# Mutating a minibinder against a PilZ domain-containing protein

Let us begin with the surface the binder covers. Our target is a PilZ domain-containing protein from Erythrobacteraceae, and the site is built mostly from loops, with some strand residues and a short stretch of helix. It mixes charged, polar and hydrophobic side chains.

The target sequence is: MERIPQSAPDFDQDRRRVDRAIRTFRAACIEIDGKAFTVTMKDFSRHGCGFDGKVPISRGDTVRYRWGNRPFVVANVMWVDGTRFGLENERPYDPGSERGFPYRAVRIPFEQEAAIYIAGRSIEGSAINIAQKGLCVSVTERVPPGNLSTIEIGGKVFENTTLRWTKGAQAGFALNKPMSIPDLAKFTNDA

We start from this helical minibinder of 91 residues: LPEDLKKLSKEEIKMFPQALKEMVEIAREIEKAYKKGDKEAFGEGLKEFVQFDQNLKNQFPEEFVKAVEKRVKERLPQEIVDIIFNAVRRA

Every structure and every change in binding described here is a computational prediction, and none has been observed in an experiment. Each trial makes one mutation in the best design so far, which I call the working design.

Trial 1. We begin with F52W, in the binder's second helix. The starting design cannot be placed reliably on the target, so we cannot say what Phe52 touches. The mutation is predicted to be damaging. The tryptophan variant has no dependable placement either, so there are no contacts to explain the result, and we keep phenylalanine.

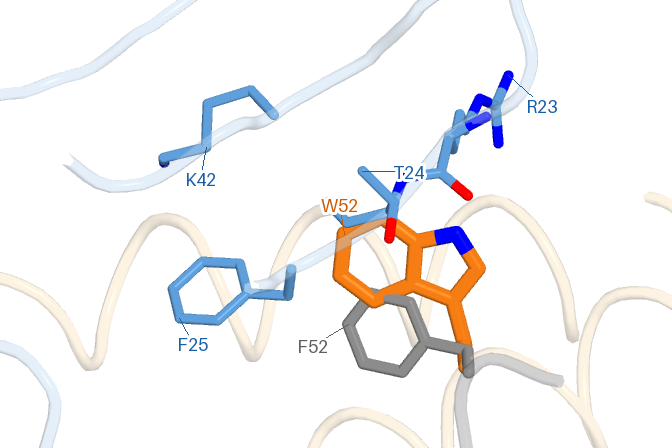
F52W is shown with target Arg23, Thr24, Phe25 and Lys42, with the old side chain gray, the new one orange and the target's residues blue. Here and below, any dashes link polar atoms that lie close in one sampled model; the discussion ignores those that don't recur across predictions.

Trial 2. At the same position, with the contacts of Phe52 still unknown, F52L replaces the ring with a smaller, branched side chain. It comes out behind in the prediction. The placement remains uncertain, and all we can say is that neither a larger aromatic nor a smaller aliphatic residue helps this design.

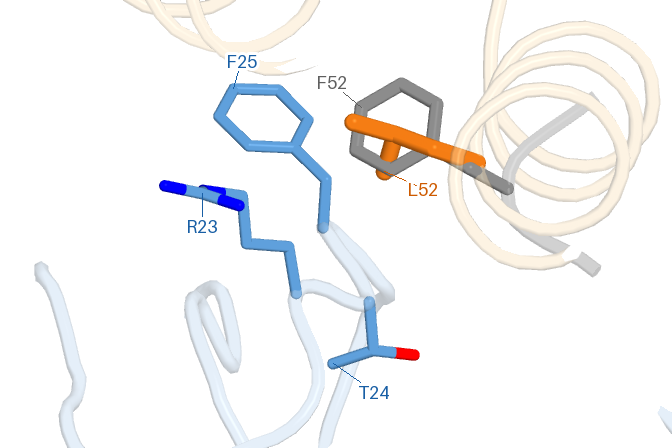
F52L is shown with target Arg23, Thr24 and Phe25.

Trial 3. F60M takes us to the loop after the binder's second helix, where Phe60 likewise has no contacts we can trust. This mutation is predicted to be strongly advantageous. The complex now has a well-defined arrangement, with Met60 resting against target Phe25, Ile181 and Pro182. A flexible methionine may fit this hydrophobic patch where a rigid ring cannot. We carry F60M forward in the working design.

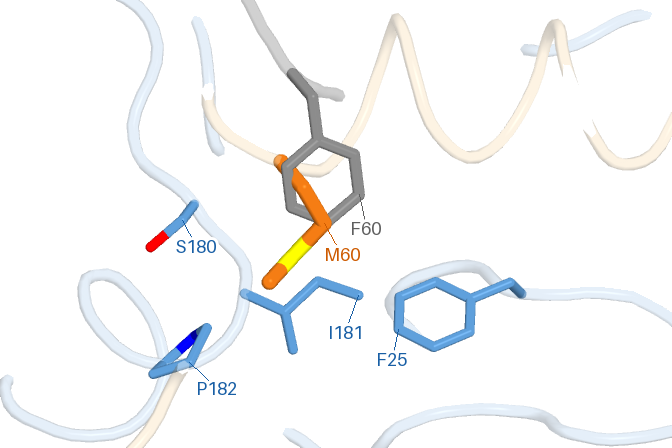
F60M appears beside target Phe25, Ser180, Ile181 and Pro182.

Trial 4. In the binder's first helix, E11Y replaces a glutamate that lies against target Pro182. The variant comes out far behind in the prediction, and it can no longer be placed with confidence. Aromatic rings often stack well on proline, but there may be too little room for one here.

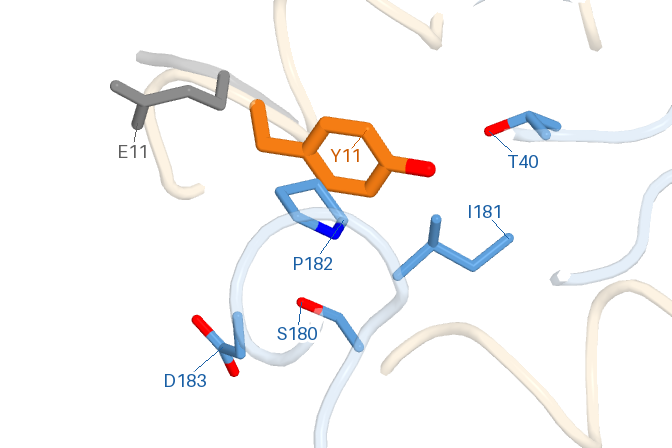
E11Y is laid onto the earlier design's pose, with target Thr40, Ser180, Ile181, Pro182 and Asp183.

Trial 5. Next is N55M, in the second helix, where binder Asn55 makes a hydrogen bond to target Thr24. It is predicted to be severely damaging, and no reliable arrangement remains. Methionine lacks the donor and acceptor groups of the amide, so the loss of that hydrogen bond is a plausible cause.

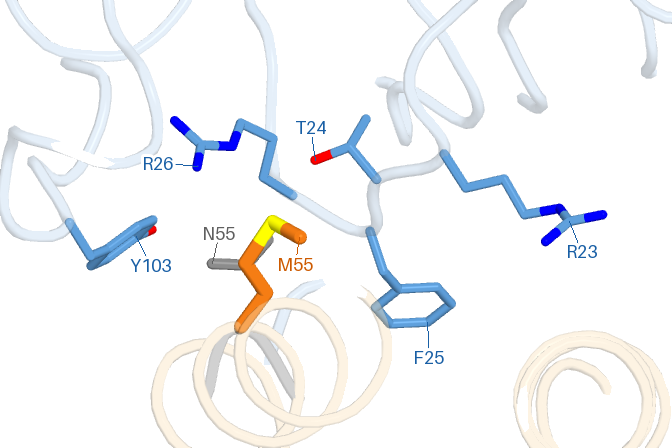
N55M is drawn with target Arg23, Thr24, Phe25, Arg26 and Tyr103.

Trial 6. About a turn further along, N58F changes an asparagine that sits against target Tyr103. In the prediction, it falls far behind the working design. Phe58 still meets Tyr103 and also reaches target Lys133, so the contacts do not explain the loss. Notice that touching more of the target need not make a better design.

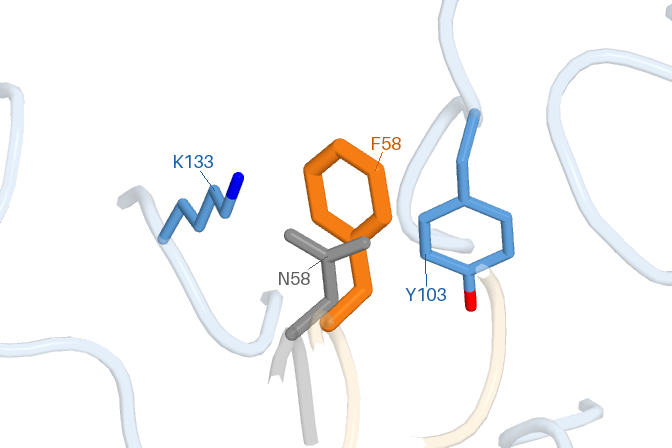
N58F is shown with target Tyr103 and Lys133.

Trial 7. A19F puts a large ring in the first helix, where the methyl group of binder Ala19 touches target Phe25. The mutation is predicted to be very damaging. Phe19 still contacts Phe25, but binder Glu11 and Glu12 both come away from target Pro182, and Glu12 loses its hydrogen bond to target Ser180. The extra bulk probably levers that end of the helix off the surface.

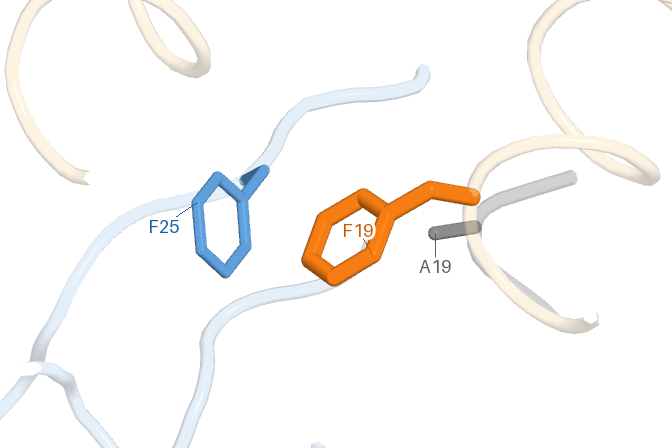
A19F appears beside target Phe25.

Trial 8. We return to binder position 52 with F52V. In the present working design, Phe52 lies across target Arg23, Thr24 and Phe25. Valine comes out far behind in the prediction, leaving the binder without a settled position. It is likely too short to cover that stretch of loop, and its beta-branched shape is also less favorable in a helix.

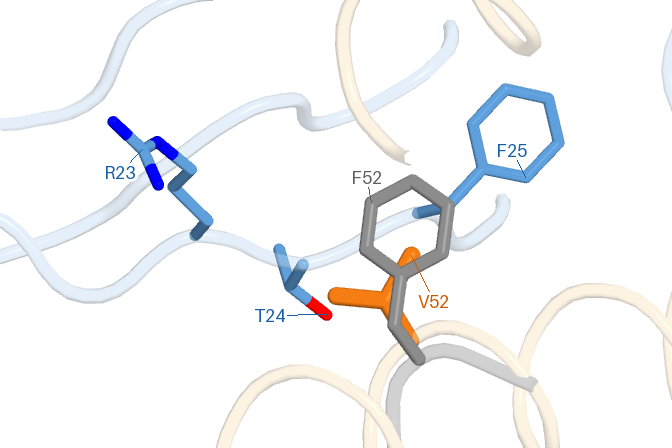
F52V is drawn with target Arg23, Thr24 and Phe25.

Trial 9. N55I puts a branched hydrocarbon in place of the amide that hydrogen bonds to target Thr24. This is predicted to be highly damaging, and the variant has no trustworthy placement. Isoleucine and methionine differ in shape but fare alike, which points toward the missing polar group as the shared problem.

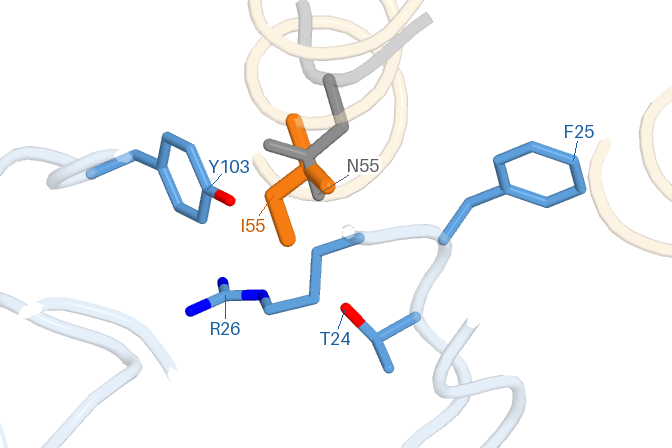
N55I is shown with target Thr24, Phe25, Arg26 and Tyr103.

Trial 10. With F52H, the binder ring that covers target Arg23, Thr24 and Phe25 becomes smaller and more polar. The prediction puts this variant far behind, with its position on the target unresolved. A flat ring alone seems insufficient. Taken with tryptophan, leucine and valine, the result suggests that the size, shape and hydrophobicity of phenylalanine all matter.

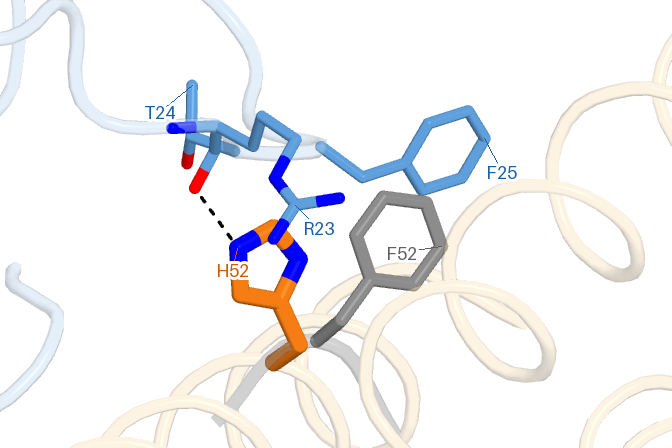
F52H appears with target Arg23, Thr24 and Phe25.

Trial 11. E29Q removes a charge from the first helix, where binder Glu29 forms salt bridges with target Arg20 and Arg23. It is predicted to be damaging. Gln29 only grazes the two arginines, and binder Glu48 loses both its packing against Arg23 and its hydrogen bond to that residue's backbone. Binder Glu22 picks up a salt bridge to Arg23, apparently without making up the difference. Since glutamine is close to glutamate in size, the charge is probably what counts.

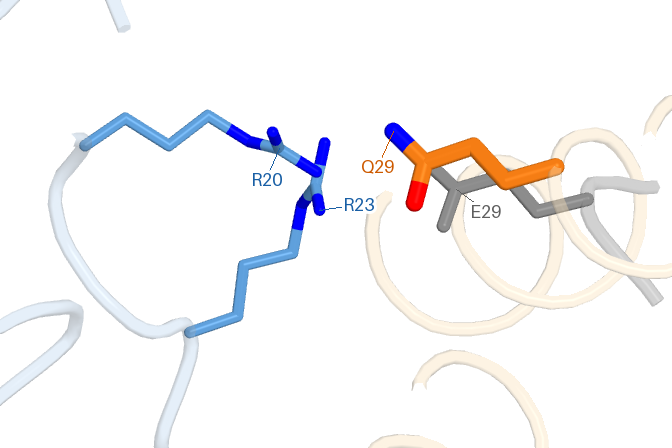
E29Q is drawn with target Arg20 and Arg23.

Trial 12. Now consider E48Y, in the second helix. Binder Glu48 leans on target Arg23, pairs with its charge and hydrogen bonds to its backbone. The tyrosine variant comes out far behind in the prediction and cannot be positioned reliably. A bulky, neutral ring presumably cannot reproduce what the carboxylate does at this arginine.

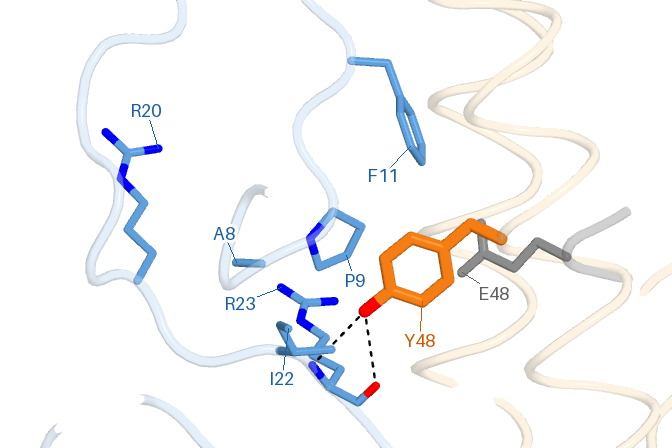
E48Y is shown with target Ala8, Pro9, Phe11, Arg20, Ile22 and Arg23.

Trial 13. I26E introduces an acid in the first helix, where binder Ile26 rests against that same target Arg23. The change is predicted to be severely damaging, with no dependable arrangement left to inspect. Arginine has a hydrocarbon stem as well as a charged tip, and isoleucine may give it a useful nonpolar surface. Another negative charge could also repel the binder's nearby glutamates.

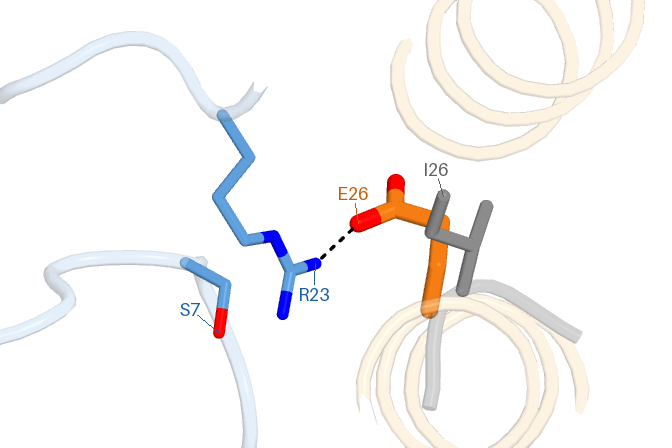
I26E appears beside target Ser7 and Arg23.

Trial 14. One turn earlier in that helix, E22Q neutralizes a glutamate that touches target Arg23 but forms no salt bridge in the working design. This variant comes out ahead in the prediction. Gln22 lies against target Lys42 and hydrogen bonds to its backbone. An amide can donate a hydrogen bond where a carboxylate cannot, which may account for the gain. E22Q joins F60M in the working design.

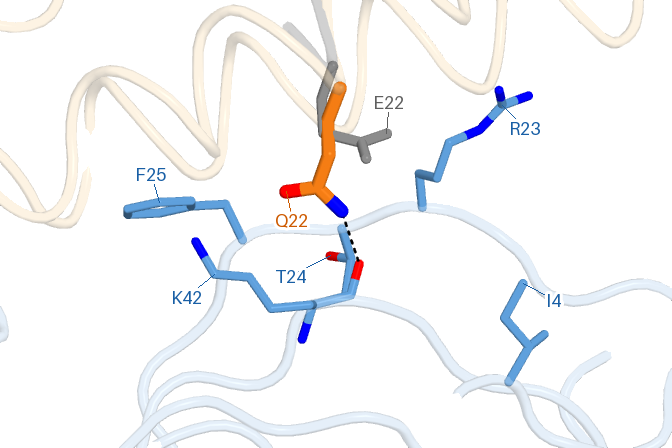
E22Q is drawn with target Ile4, Arg23, Thr24, Phe25 and Lys42.

Trial 15. N55F places an aromatic ring at binder Asn55, which now contacts target Arg26 as well as hydrogen bonding to target Thr24. It is predicted to be very damaging, and the placement becomes uncertain. Flexible, branched and aromatic hydrophobes have all fared poorly here, consistent with a need for a compact side chain that can hydrogen bond.

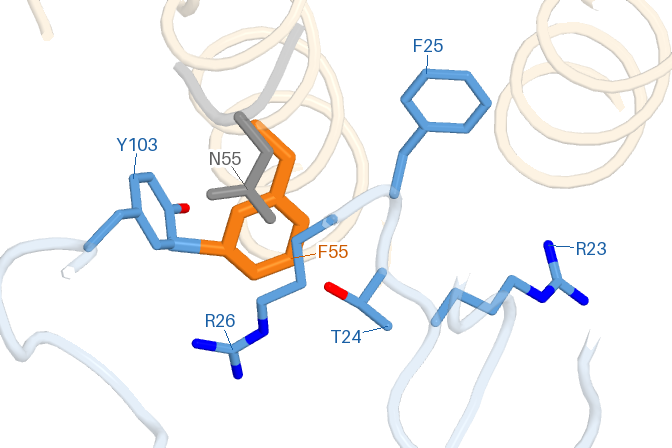
N55F is shown with target Arg23, Thr24, Phe25, Arg26 and Tyr103.

Trial 16. M60D substitutes a short acid for the binder methionine that meets target Phe25, Ile181 and Pro182. In the prediction it comes out far behind, without a well-defined complex. Aspartate probably cannot span the patch, and burying its charge among nonpolar groups would be costly. Methionine stays.

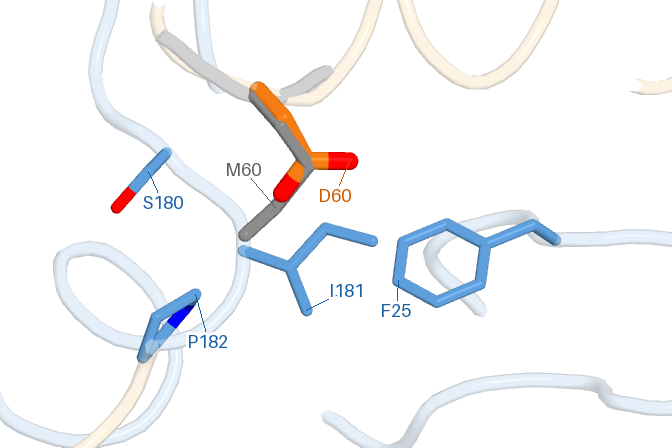
M60D is laid onto the earlier design's pose, with target Phe25, Ser180, Ile181 and Pro182.

Trial 17. Q59V alters the end of the second helix. The side chain of binder Gln59 hydrogen bonds to target Tyr103 and to the backbone of target Phe25 and Ala27. The residue also lies against target Arg26, Tyr103, Gln132 and Ile181, while its own backbone bonds to Gln132 and to the backbone of Ile181. The mutation is predicted to be tolerated, with essentially no change, so the working design stays as it is. Val59 keeps the bonds made by its backbone and sits against target Phe25, Tyr103, Gln132 and Ile181. Elsewhere, binder Asn55 loses touch with target Arg26, as does binder Met60 with target Ile181. Nonpolar packing may roughly offset the lost side-chain hydrogen bonds.

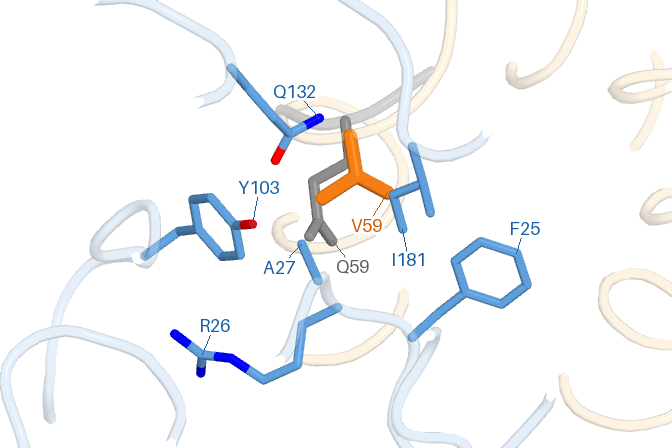
Q59V appears with target Phe25, Arg26, Ala27, Tyr103, Gln132 and Ile181.

Trial 18. Q59T replaces the same glutamine, with its side-chain bonds to target Phe25, Ala27 and Tyr103, by a small, branched, polar residue. This mutation is predicted to be advantageous, and we keep it. Thr59 nestles against target Phe25, Tyr103 and Ile181, and its backbone still bonds to target Gln132 and Ile181. Binder Asn55 and Met60 lose the same contacts as with valine, while binder Gln22 gains a hydrogen bond to the side chain of target Lys42. Threonine resembles valine in shape, so its hydroxyl may better suit this partly polar spot. That hydroxyl shows no bond to the target, however, and the benefit could be indirect.

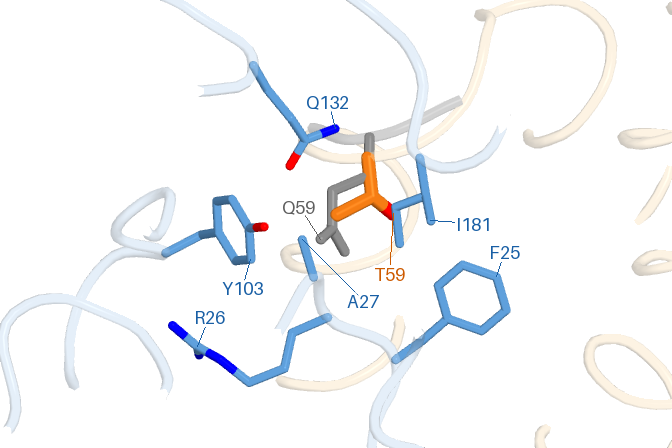
Q59T is drawn with target Phe25, Arg26, Ala27, Tyr103, Gln132 and Ile181.

The best design overall is therefore E22Q/Q59T/F60M. It comes out far ahead of the start in the prediction, and its interface is modelled with confidence.

Its sequence is: LPEDLKKLSKEEIKMFPQALKQMVEIAREIEKAYKKGDKEAFGEGLKEFVQFDQNLKNTMPEEFVKAVEKRVKERLPQEIVDIIFNAVRRA

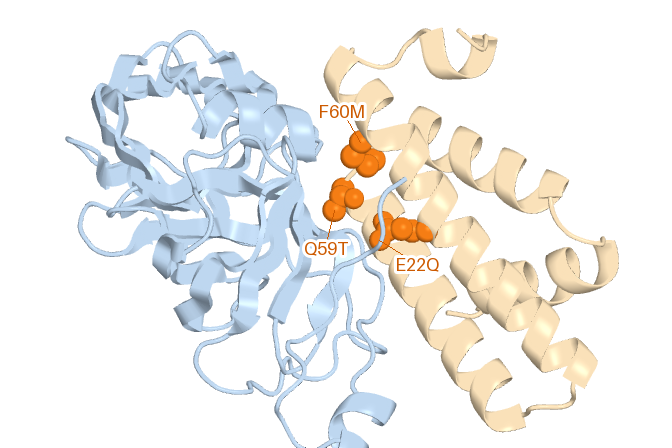
The whole final complex is shown with the target pale blue, the binder pale orange and the side chains that differ from the start as orange spheres.

So what does this target want from a binder? First, the predictions favor closely fitted nonpolar side chains around target Phe25, Ile181 and Pro182. On the binder, that means a flexible methionine at 60, a phenylalanine at 52 and a small alanine at 19. Binder Met15 and Leu56 also line this patch, although no trial tests them.

Second, they favor surrounding target Arg23 with both charge and hydrocarbon, using binder Glu29 and Glu48 for salt bridges and Ile26 for packing. Third, they favor neutral polar residues at particular binder positions: Gln22 to bond with target Lys42, Asn55 to bond with target Thr24, and a compact Thr59 whose backbone bonds to target Gln132 and Ile181.

As for what to avoid, the predictions argue against aromatic replacements at binder positions 11, 19, 48 and 58, hydrophobic residues at 55, and either phenylalanine or aspartate at 60. They also disfavor every tested substitute for Phe52, removing the charge at 29 and adding one at 26. On this surface, a nearby arginine is not reason enough to add an acid, nor a nearby ring to add an aromatic.